Tuning a nanobody against a Myxococcales activator-domain protein

The target is a protein from unclassified Myxococcales that contains a bacterial transcriptional activator domain; the sequence here may be just one domain of it. The site is largely helical, with small alanine side chains lying among larger nonpolar, polar and charged ones.

Target sequence: MELMRQRNSSVTDLHAQVSDALRLGRVAEALELYERMEKKKPNEPRWSHRKGELLHKMGRDLDAWMAYQRAVELYAAQGFEARAAATAKLMQQLQTHHSA

Starting nanobody: QVQLQESGGGLVQPGGSLRLSCAASGFVSSIFYMRWYRQAPGEEREFVAFIAMSIDVTNYADSVKGRFTISRDNGKNTLYLQMNSLKPEDTAVYFCVAFTLGVRDSWGQGTQVTVSS

A model of the two together, with the target as the first chain:
């Protein structure tokens, strides 16, 4: 097994893989990569935030809601109050689409 | 609209314990996270503890780590602050605060904690 393949799961390698997947329109792969990054860095809000953005672009607003909620809570836990508030506003926009 | 009411404050000797409660009512499903703050006379409000509502994350001010524990009862919409090994410098009015989907903080009226011999 090549040493390069073990490094493909590093944070830096996952950033590059996400960028490539999005550039090539591989949305299912990009979502899977975001979920892997969430598991590797469970206290990092960025991946949940990015996942919410992608899911919203795909029209999957209920899934985007859950991803954004996780991001809001993680931003707030780390003292990033302005980012938490801005992300919560994105969730409010999803509520108008979520009405039953 | 979320309404918060703190209780459980009082006078206690150094080394003692108190448990504060914060009862939430109204649109409680809109709460993303909650905090405890405290304010001593003539001082600015100070962060004490944080709890997320949907993930298992808590955080504490360095001055209270290991002595204070934030928790909640999902069935009763109640936030708690267990305060152990209390010191005179913990004397303050304690406030619970909820961050809601309206991007407005909801604050309780506060409960006085006095640590004194």
């Amino acid at each position: 097994m090549e040493l390069m393949r073990q490094r493909n799961s590093s944070v830096t390698d996952l950033h590059a893989q996400v960028s490539d997947a999005l550039r090539l329109g591989r949305v299912a792969e990009a979502l899977e990569l975001y979920e892997r990054m969430e598991k590797k860095k469970p206290n990092e809000p960025r991946w949940s935030h990015r996942k919410g953005e992608l899911l919203h672009k795909m029209g999957r607003d209920l899934d985007a809601w859950m991803a954004y909620q996780r991001a809001v809570e993680l931003y707030a836990a780390q003292g990033f109050e302005a980012r938490a508030a801005a992300t919560a506003k994105l969730m409010q926009q999803l509520q108008t689409h979520h009405s039953a | 609209q979320v309404q918060l009411q703190e209780s459980g404050g009082g006078l206690v000797q150094p080394g003692g314990s108190l448990r504060l409660s914060c009862a939430a009512s109204g649109f409680v499903s809109s709460i993303f996270y909650m905090r405890w703050y405290r304010q001593a006379p003539g001082e600015e409000r100070e962060f004490v503890a944080f709890i997320a509502m949907s993930i298992d994350v808590t955080n504490y001010a360095d001055s209270v780590k290991g002595r204070f524990t934030i928790s909640r009862d999902n069935g009763k919409n109640t936030l708690y602050l267990q305060m152990n090994s209390l010191k005179p410098e913990d004397t303050a009015v304690y406030f619970c605060v909820a961050f809601t989907l309206g991007v407005r903080d909801s604050w309780g009226q506060g409960t006085q904690v006095t640590v004194s011999s």

Every structure and binding effect described here is computed rather than measured. Numbering runs sequentially along each chain and follows no antibody scheme. Each step makes swaps in the incumbent, the best design so far, so swapped residues always belong to the binder.

1. Binder Y33 rests on target A76 and hydrogen-bonds to E81, F50 covers target A76 and A77, and S54 hydrogen-bonds to target E73. Is predicted binding diminished in the Y33E/F50I/S54G variant? Yes, greatly, and the starting design stays. No reliable pose emerges. Glutamate near the target's E81 may be repelled, and the binder also gives up aromatic surface.

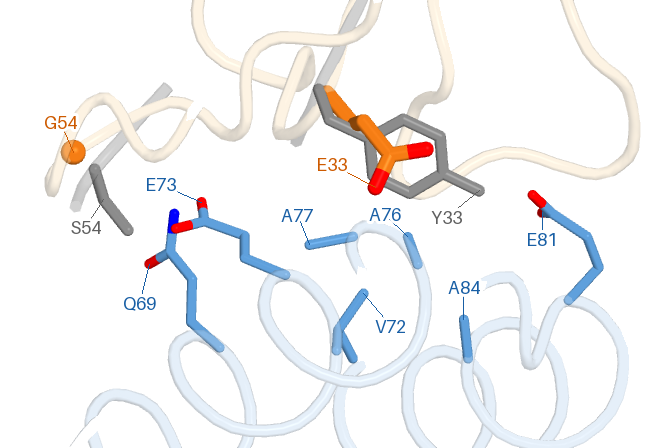
Y33E and S54G laid onto the earlier pose near target E73, A76 and E81, with old side chains gray, new ones orange and target residues blue. These views use one predicted model apiece and draw its polar contacts as dashes; some don't hold up in repeat predictions, and the text doesn't count them.

2. Binder F50 lies against target A76 and A77, while V57 only grazes target L74 and A77. What happens when the binder carries F50L/V57I? Binding is predicted to deteriorate, so both swaps are dropped. L50 keeps the alanine contacts, I57 meets target A77 and binder V103 gains target A88, but binder R35 loses its hydrogen bond to the A76 backbone. Leucine may cover the alanines less well than a flat ring.

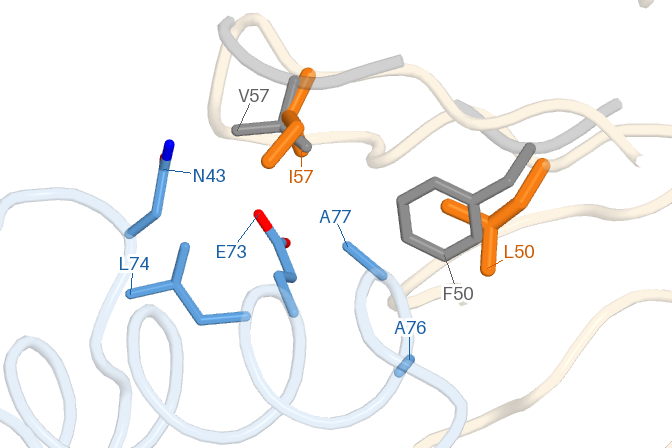
F50L and V57I beside target L74, A76 and A77.

3. Binder Y33 contacts target A76 and E81, S54 bonds to target E73, and V103 leans on target K89. Does Y33W/S54N/V103W reduce predicted affinity? Yes, sharply, and the incumbent stands. The variant cannot be placed with confidence. The bulky tryptophans may be hard to fit against the helices.

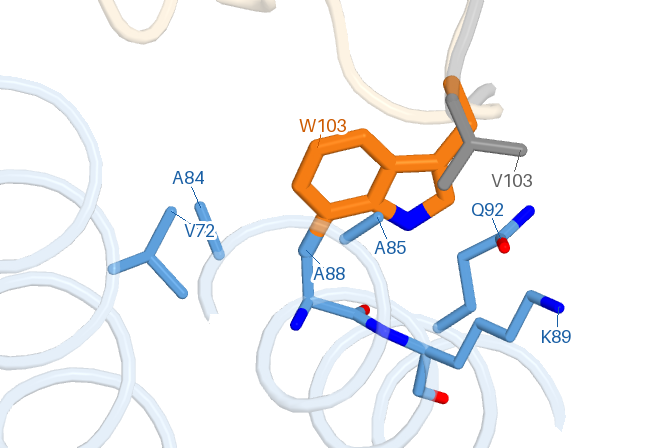
V103W near target A85, A88 and K89.

4. Binder F32 sits on target V72 and M91, Y33 engages target A76 and E81, and G102 brushes target Q92. Is modelled binding diminished in the F32Y/Y33L/G102N variant? Yes, severely, and nothing is kept. Its pose is uncertain. Plausible costs include a new hydroxyl facing nonpolar residues and the loss of the ring at 33.

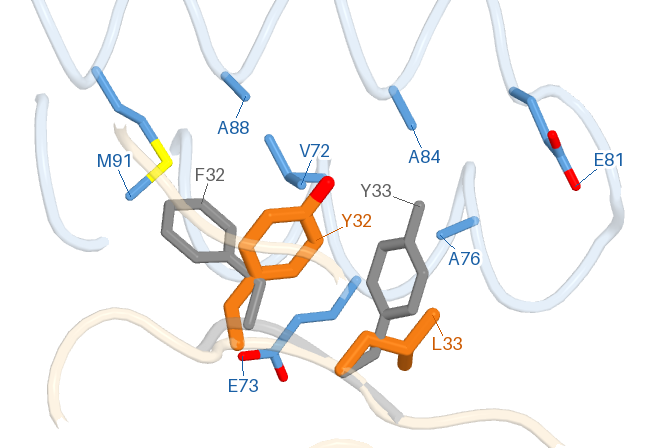
F32Y and Y33L with target V72, A76, E81 and M91.

5. Binder F50 covers target A76 and A77, and F99 covers target A88. What happens to binding with F50G/F99M? It is expected to deteriorate badly, leaving the incumbent in place. No dependable contacts can be read. Alanines are small enough to let a ring lie close to a helix, so removing both rings probably sacrifices snug packing.

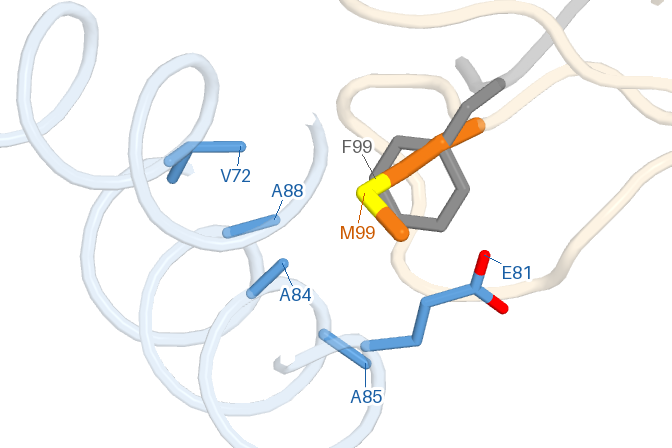
F99M near target A84, A85 and A88.

6. Binder I55 lies across target R70, E73 and L74, N59 hydrogen-bonds to the target's A77 backbone, and L101 touches target W65, Q92 and Q95. Does I55T/N59Q/L101Y reduce computed affinity? Yes, by a wide margin, so the set is discarded. With no trustworthy pose, the cause stays open. A longer amide might miss the backbone, or tyrosine might crowd the leucine's place.

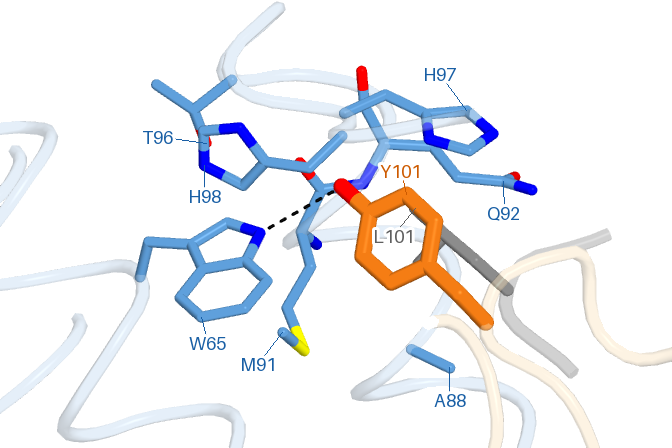
L101Y beside target W65, M91 and Q92.

7. Binder Y33 meets target A76 and E81, whereas G102 hardly reaches target Q92. Is predicted binding diminished in the Y33D/G102N variant? Yes, heavily, and the incumbent remains. The binder finds no settled placement. Aspartate is probably too short to replace the ring and brings negative charge toward E81, though N102 could contribute.

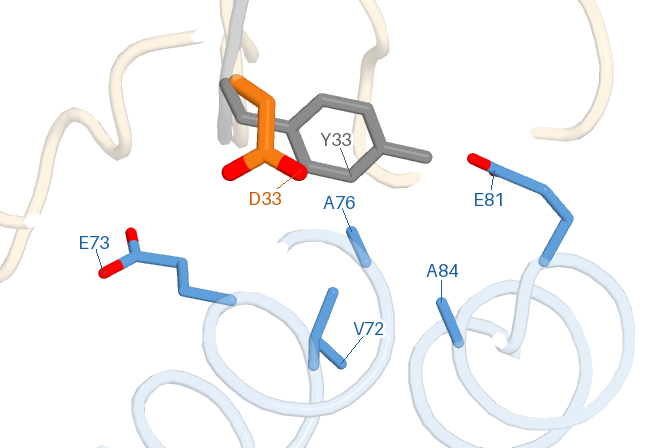
Y33D laid onto the earlier pose near target E73, A76 and E81.

8. Binder Y33 and R35 both contact target A76 and E81, with R35 forming a salt bridge to E81, and L101 rests on target W65, Q92 and Q95. What happens with Y33H/R35K/L101K? Modelled binding falls steeply, and the swaps are rejected. The pose is unresolved. Lysine keeps arginine's charge without its hydrogen-bonding geometry, and at 101 it may bury a charge.

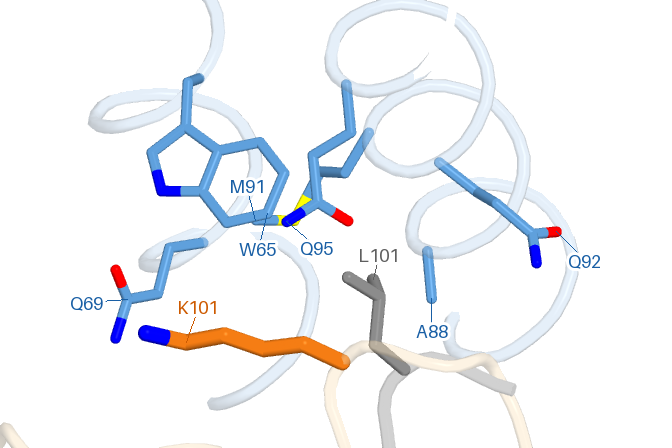
L101K among target W65, M91, Q92 and Q95.

9. Binder S54 hydrogen-bonds to target E73 through backbone and side chain, and G102 skims target Q92. Does S54V/G102S reduce predicted affinity? No, it increases, and this variant becomes the incumbent. V54 keeps the backbone bond and now presses against E73, while S102 remains marginal. Binder V103 gains target A88, and R35 loses its bond to the target's A76 backbone. Valine's packing may be worth more than serine's hydroxyl, but neither swap is tested alone.

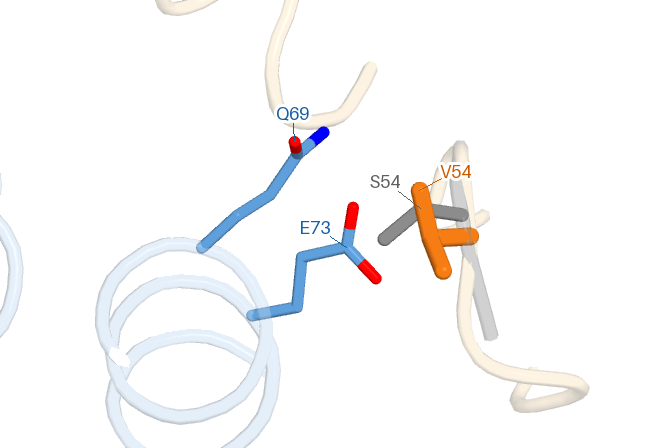
S54V beside target Q69 and E73.

10. Binder F27 just reaches target Q95, and Y33 rests on target A76. Is computed binding diminished in the F27S/Y33W variant? Yes, drastically, so the step 9 design stays. No convincing pose is found. As in step 3, tryptophan may be too large at 33, although losing F27 could also unsettle the binder's CDR1 loop.

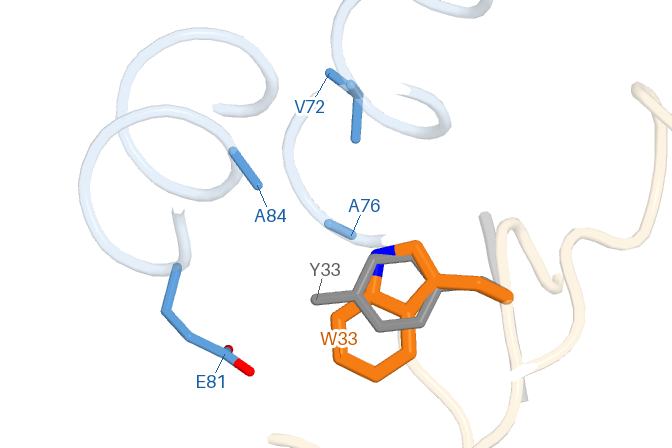
Y33W near target V72, A76, E81 and A84.

11. Binder F32 now nestles among target Q69, V72, A88 and M91, F50 covers target A76 and A77, and M53 grazes target E73. What happens with F32R/F50L/M53N? Binding is predicted to weaken greatly, and the incumbent holds. The new contacts cannot be trusted. Arginine probably suits the mostly nonpolar surroundings of 32 poorly, and F50L already featured in a loss at step 2.

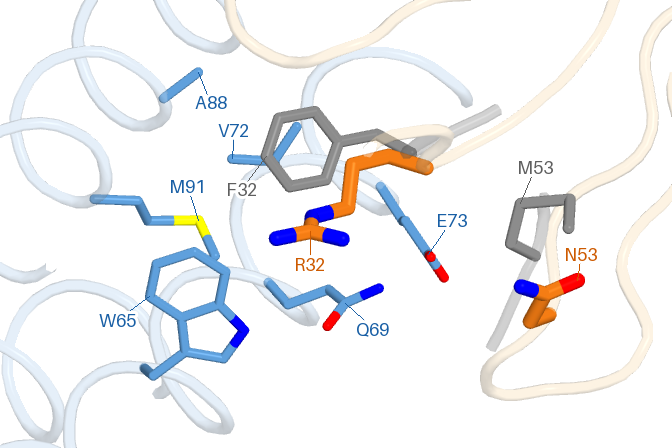
F32R and M53N laid onto the earlier pose near target Q69, V72, E73 and M91.

12. Binder M53 and S102 make only glancing contact with target E73 and Q92, respectively. Does M53K/S102T reduce modelled affinity? Yes, very markedly, and neither swap is kept. K53 brushes target Q69 and E73 without a salt bridge, T102 stays peripheral, and binder L101 loses its packing against target M91. These small shifts do not explain so large a drop.

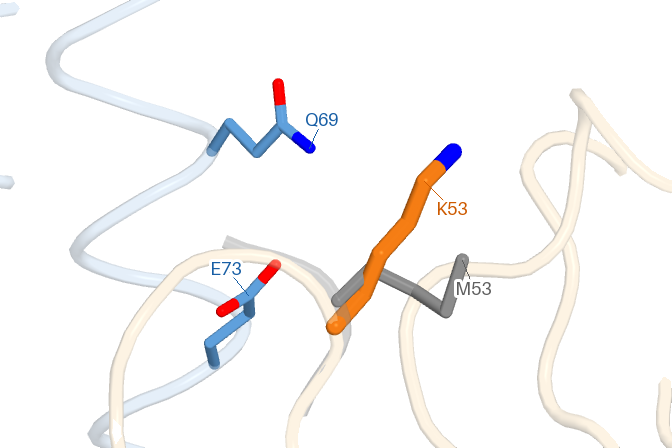
M53K beside target Q69 and E73.

13. Binder F32 sits by target V72 and M91, F50 on target A76 and A77, and I55 across target R70, E73 and L74. Is predicted binding diminished in the F32W/F50V/I55S variant? Yes, profoundly, so the incumbent is unchanged. No clear binding mode appears. Enlarging one nonpolar side chain while shrinking the others may spoil the match in shape.

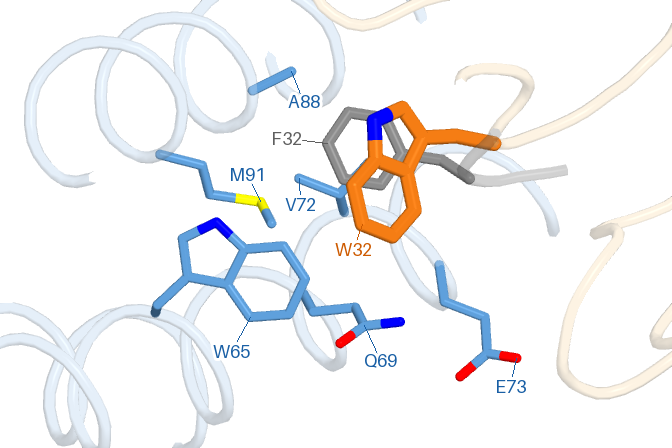
F32W among target Q69, V72, A88 and M91.

14. Binder F50 contacts target A76 and A77, V54 meets target E73, and F99 lies over target A85 and A88. What happens with F50W/V54H/F99L? Computed binding deteriorates sharply, and the variant is set aside. Its placement is unreliable. The alanine surfaces may favor phenylalanine's particular shape, though histidine's share is unknown.

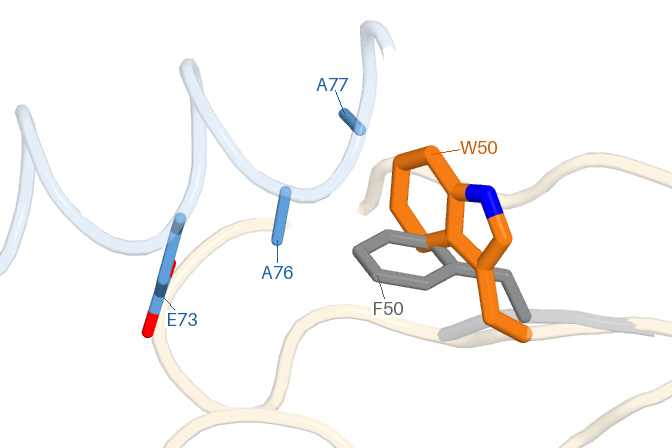
F50W laid onto the earlier pose beside target E73, A76 and A77.

15. Binder F27 skims target Q95, F32 contacts target Q69, V72, A88 and M91, and I55 touches target R70, E73 and L74. Does F27I/F32E/I55V reduce expected affinity? Yes, greatly, and the incumbent stays. There is no firm pose to inspect. Placing a carboxylate among largely nonpolar residues is the likeliest cost, since it must shed water to enter.

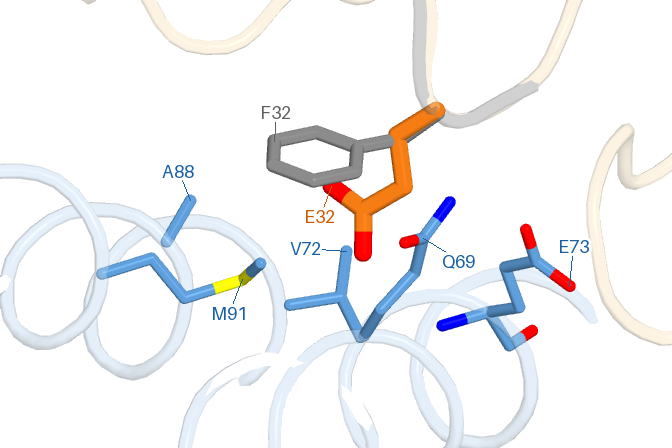
F32E laid onto the earlier pose near target V72, A88 and M91.

16. Binder I55 spans target R70, E73 and L74, with a backbone hydrogen bond to E73; D56 has no steady contact, and V57 grazes target A77. Is predicted binding diminished in the I55T/D56R/V57I variant? No, it is enhanced, and all three swaps are carried forward. T55 gives up L74, keeps the other contacts and adds a side-chain hydrogen bond to E73. R56 has no lasting partner, and I57 lightly touches target N43, L74 and A77. The new bond may help, as may a more positive loop near E73. Since I55T was also part of the loss at step 6, its company evidently matters.

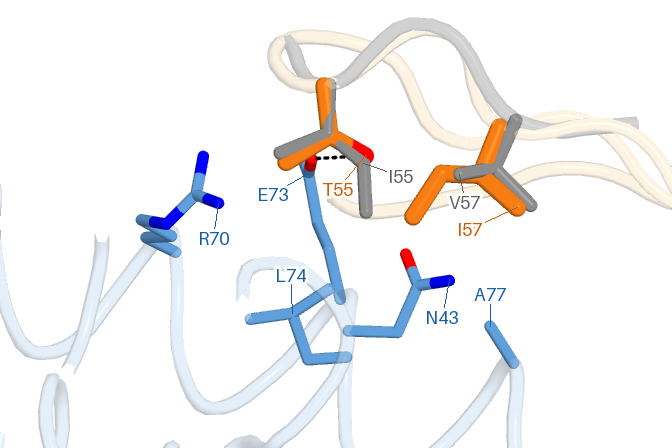
I55T and V57I with target N43, R70, E73, L74 and A77.

17. Binder F32 lies among target Q69, V72, A88 and M91, and A52 rests on target E73. What happens with F32L/A52G? Predicted binding stays about level, and the incumbent is retained. L32 keeps all but A88, G52 scarcely reaches E73, and binder V54 stops packing there. Meanwhile binder Y33 gains target V72 and binder I57 gains target L74, which may offset the losses.

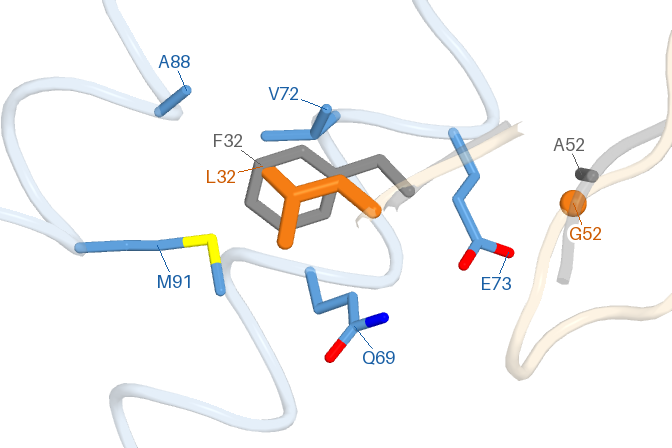
F32L and A52G near target Q69, V72, E73, A88 and M91.

The best design overall comes from step 16 and carries S54V/I55T/D56R/V57I/G102S. It is predicted to bind far better than the start, with a confidently modelled interface.

Final sequence: QVQLQESGGGLVQPGGSLRLSCAASGFVSSIFYMRWYRQAPGEEREFVAFIAMVTRITNYADSVKGRFTISRDNGKNTLYLQMNSLKPEDTAVYFCVAFTLSVRDSWGQGTQVTVSS

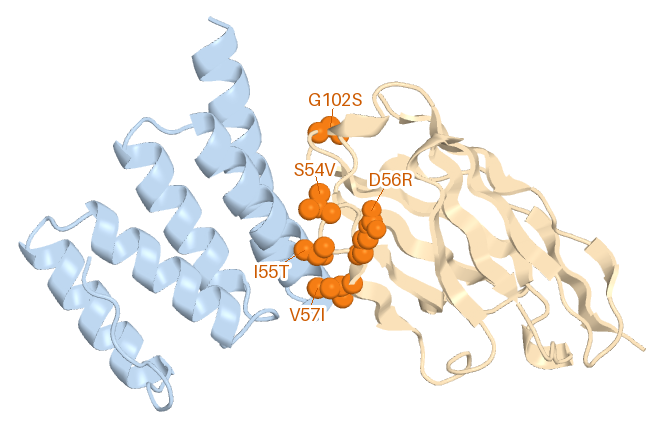
The whole final complex, with the target pale blue, the binder pale orange and side chains that differ from the start as orange spheres.

The predictions favor a binder that covers the target's helices with nonpolar side chains. Binder Y33 and F50 cover the patch at target A76 and A77, while F99 and V103 cover target A85 and A88. Binder L101 reaches target W65, M91 and Q92. Against target V72 and M91, binder position 32 suits phenylalanine, with leucine tolerated alongside A52G.

The polar focus is target E73, which takes backbone hydrogen bonds from binder positions 53 to 55 in CDR2. The favored combination has valine at 54 for packing and threonine at 55 for its hydroxyl, with binder N59 holding the target's A77 backbone.

Because swaps always come in groups, preferences at single positions remain inferences. On that footing, the predictions favor keeping the rings of binder Y33, F50 and F99, and avoiding charge or extra bulk at binder positions 32, 33 and 101.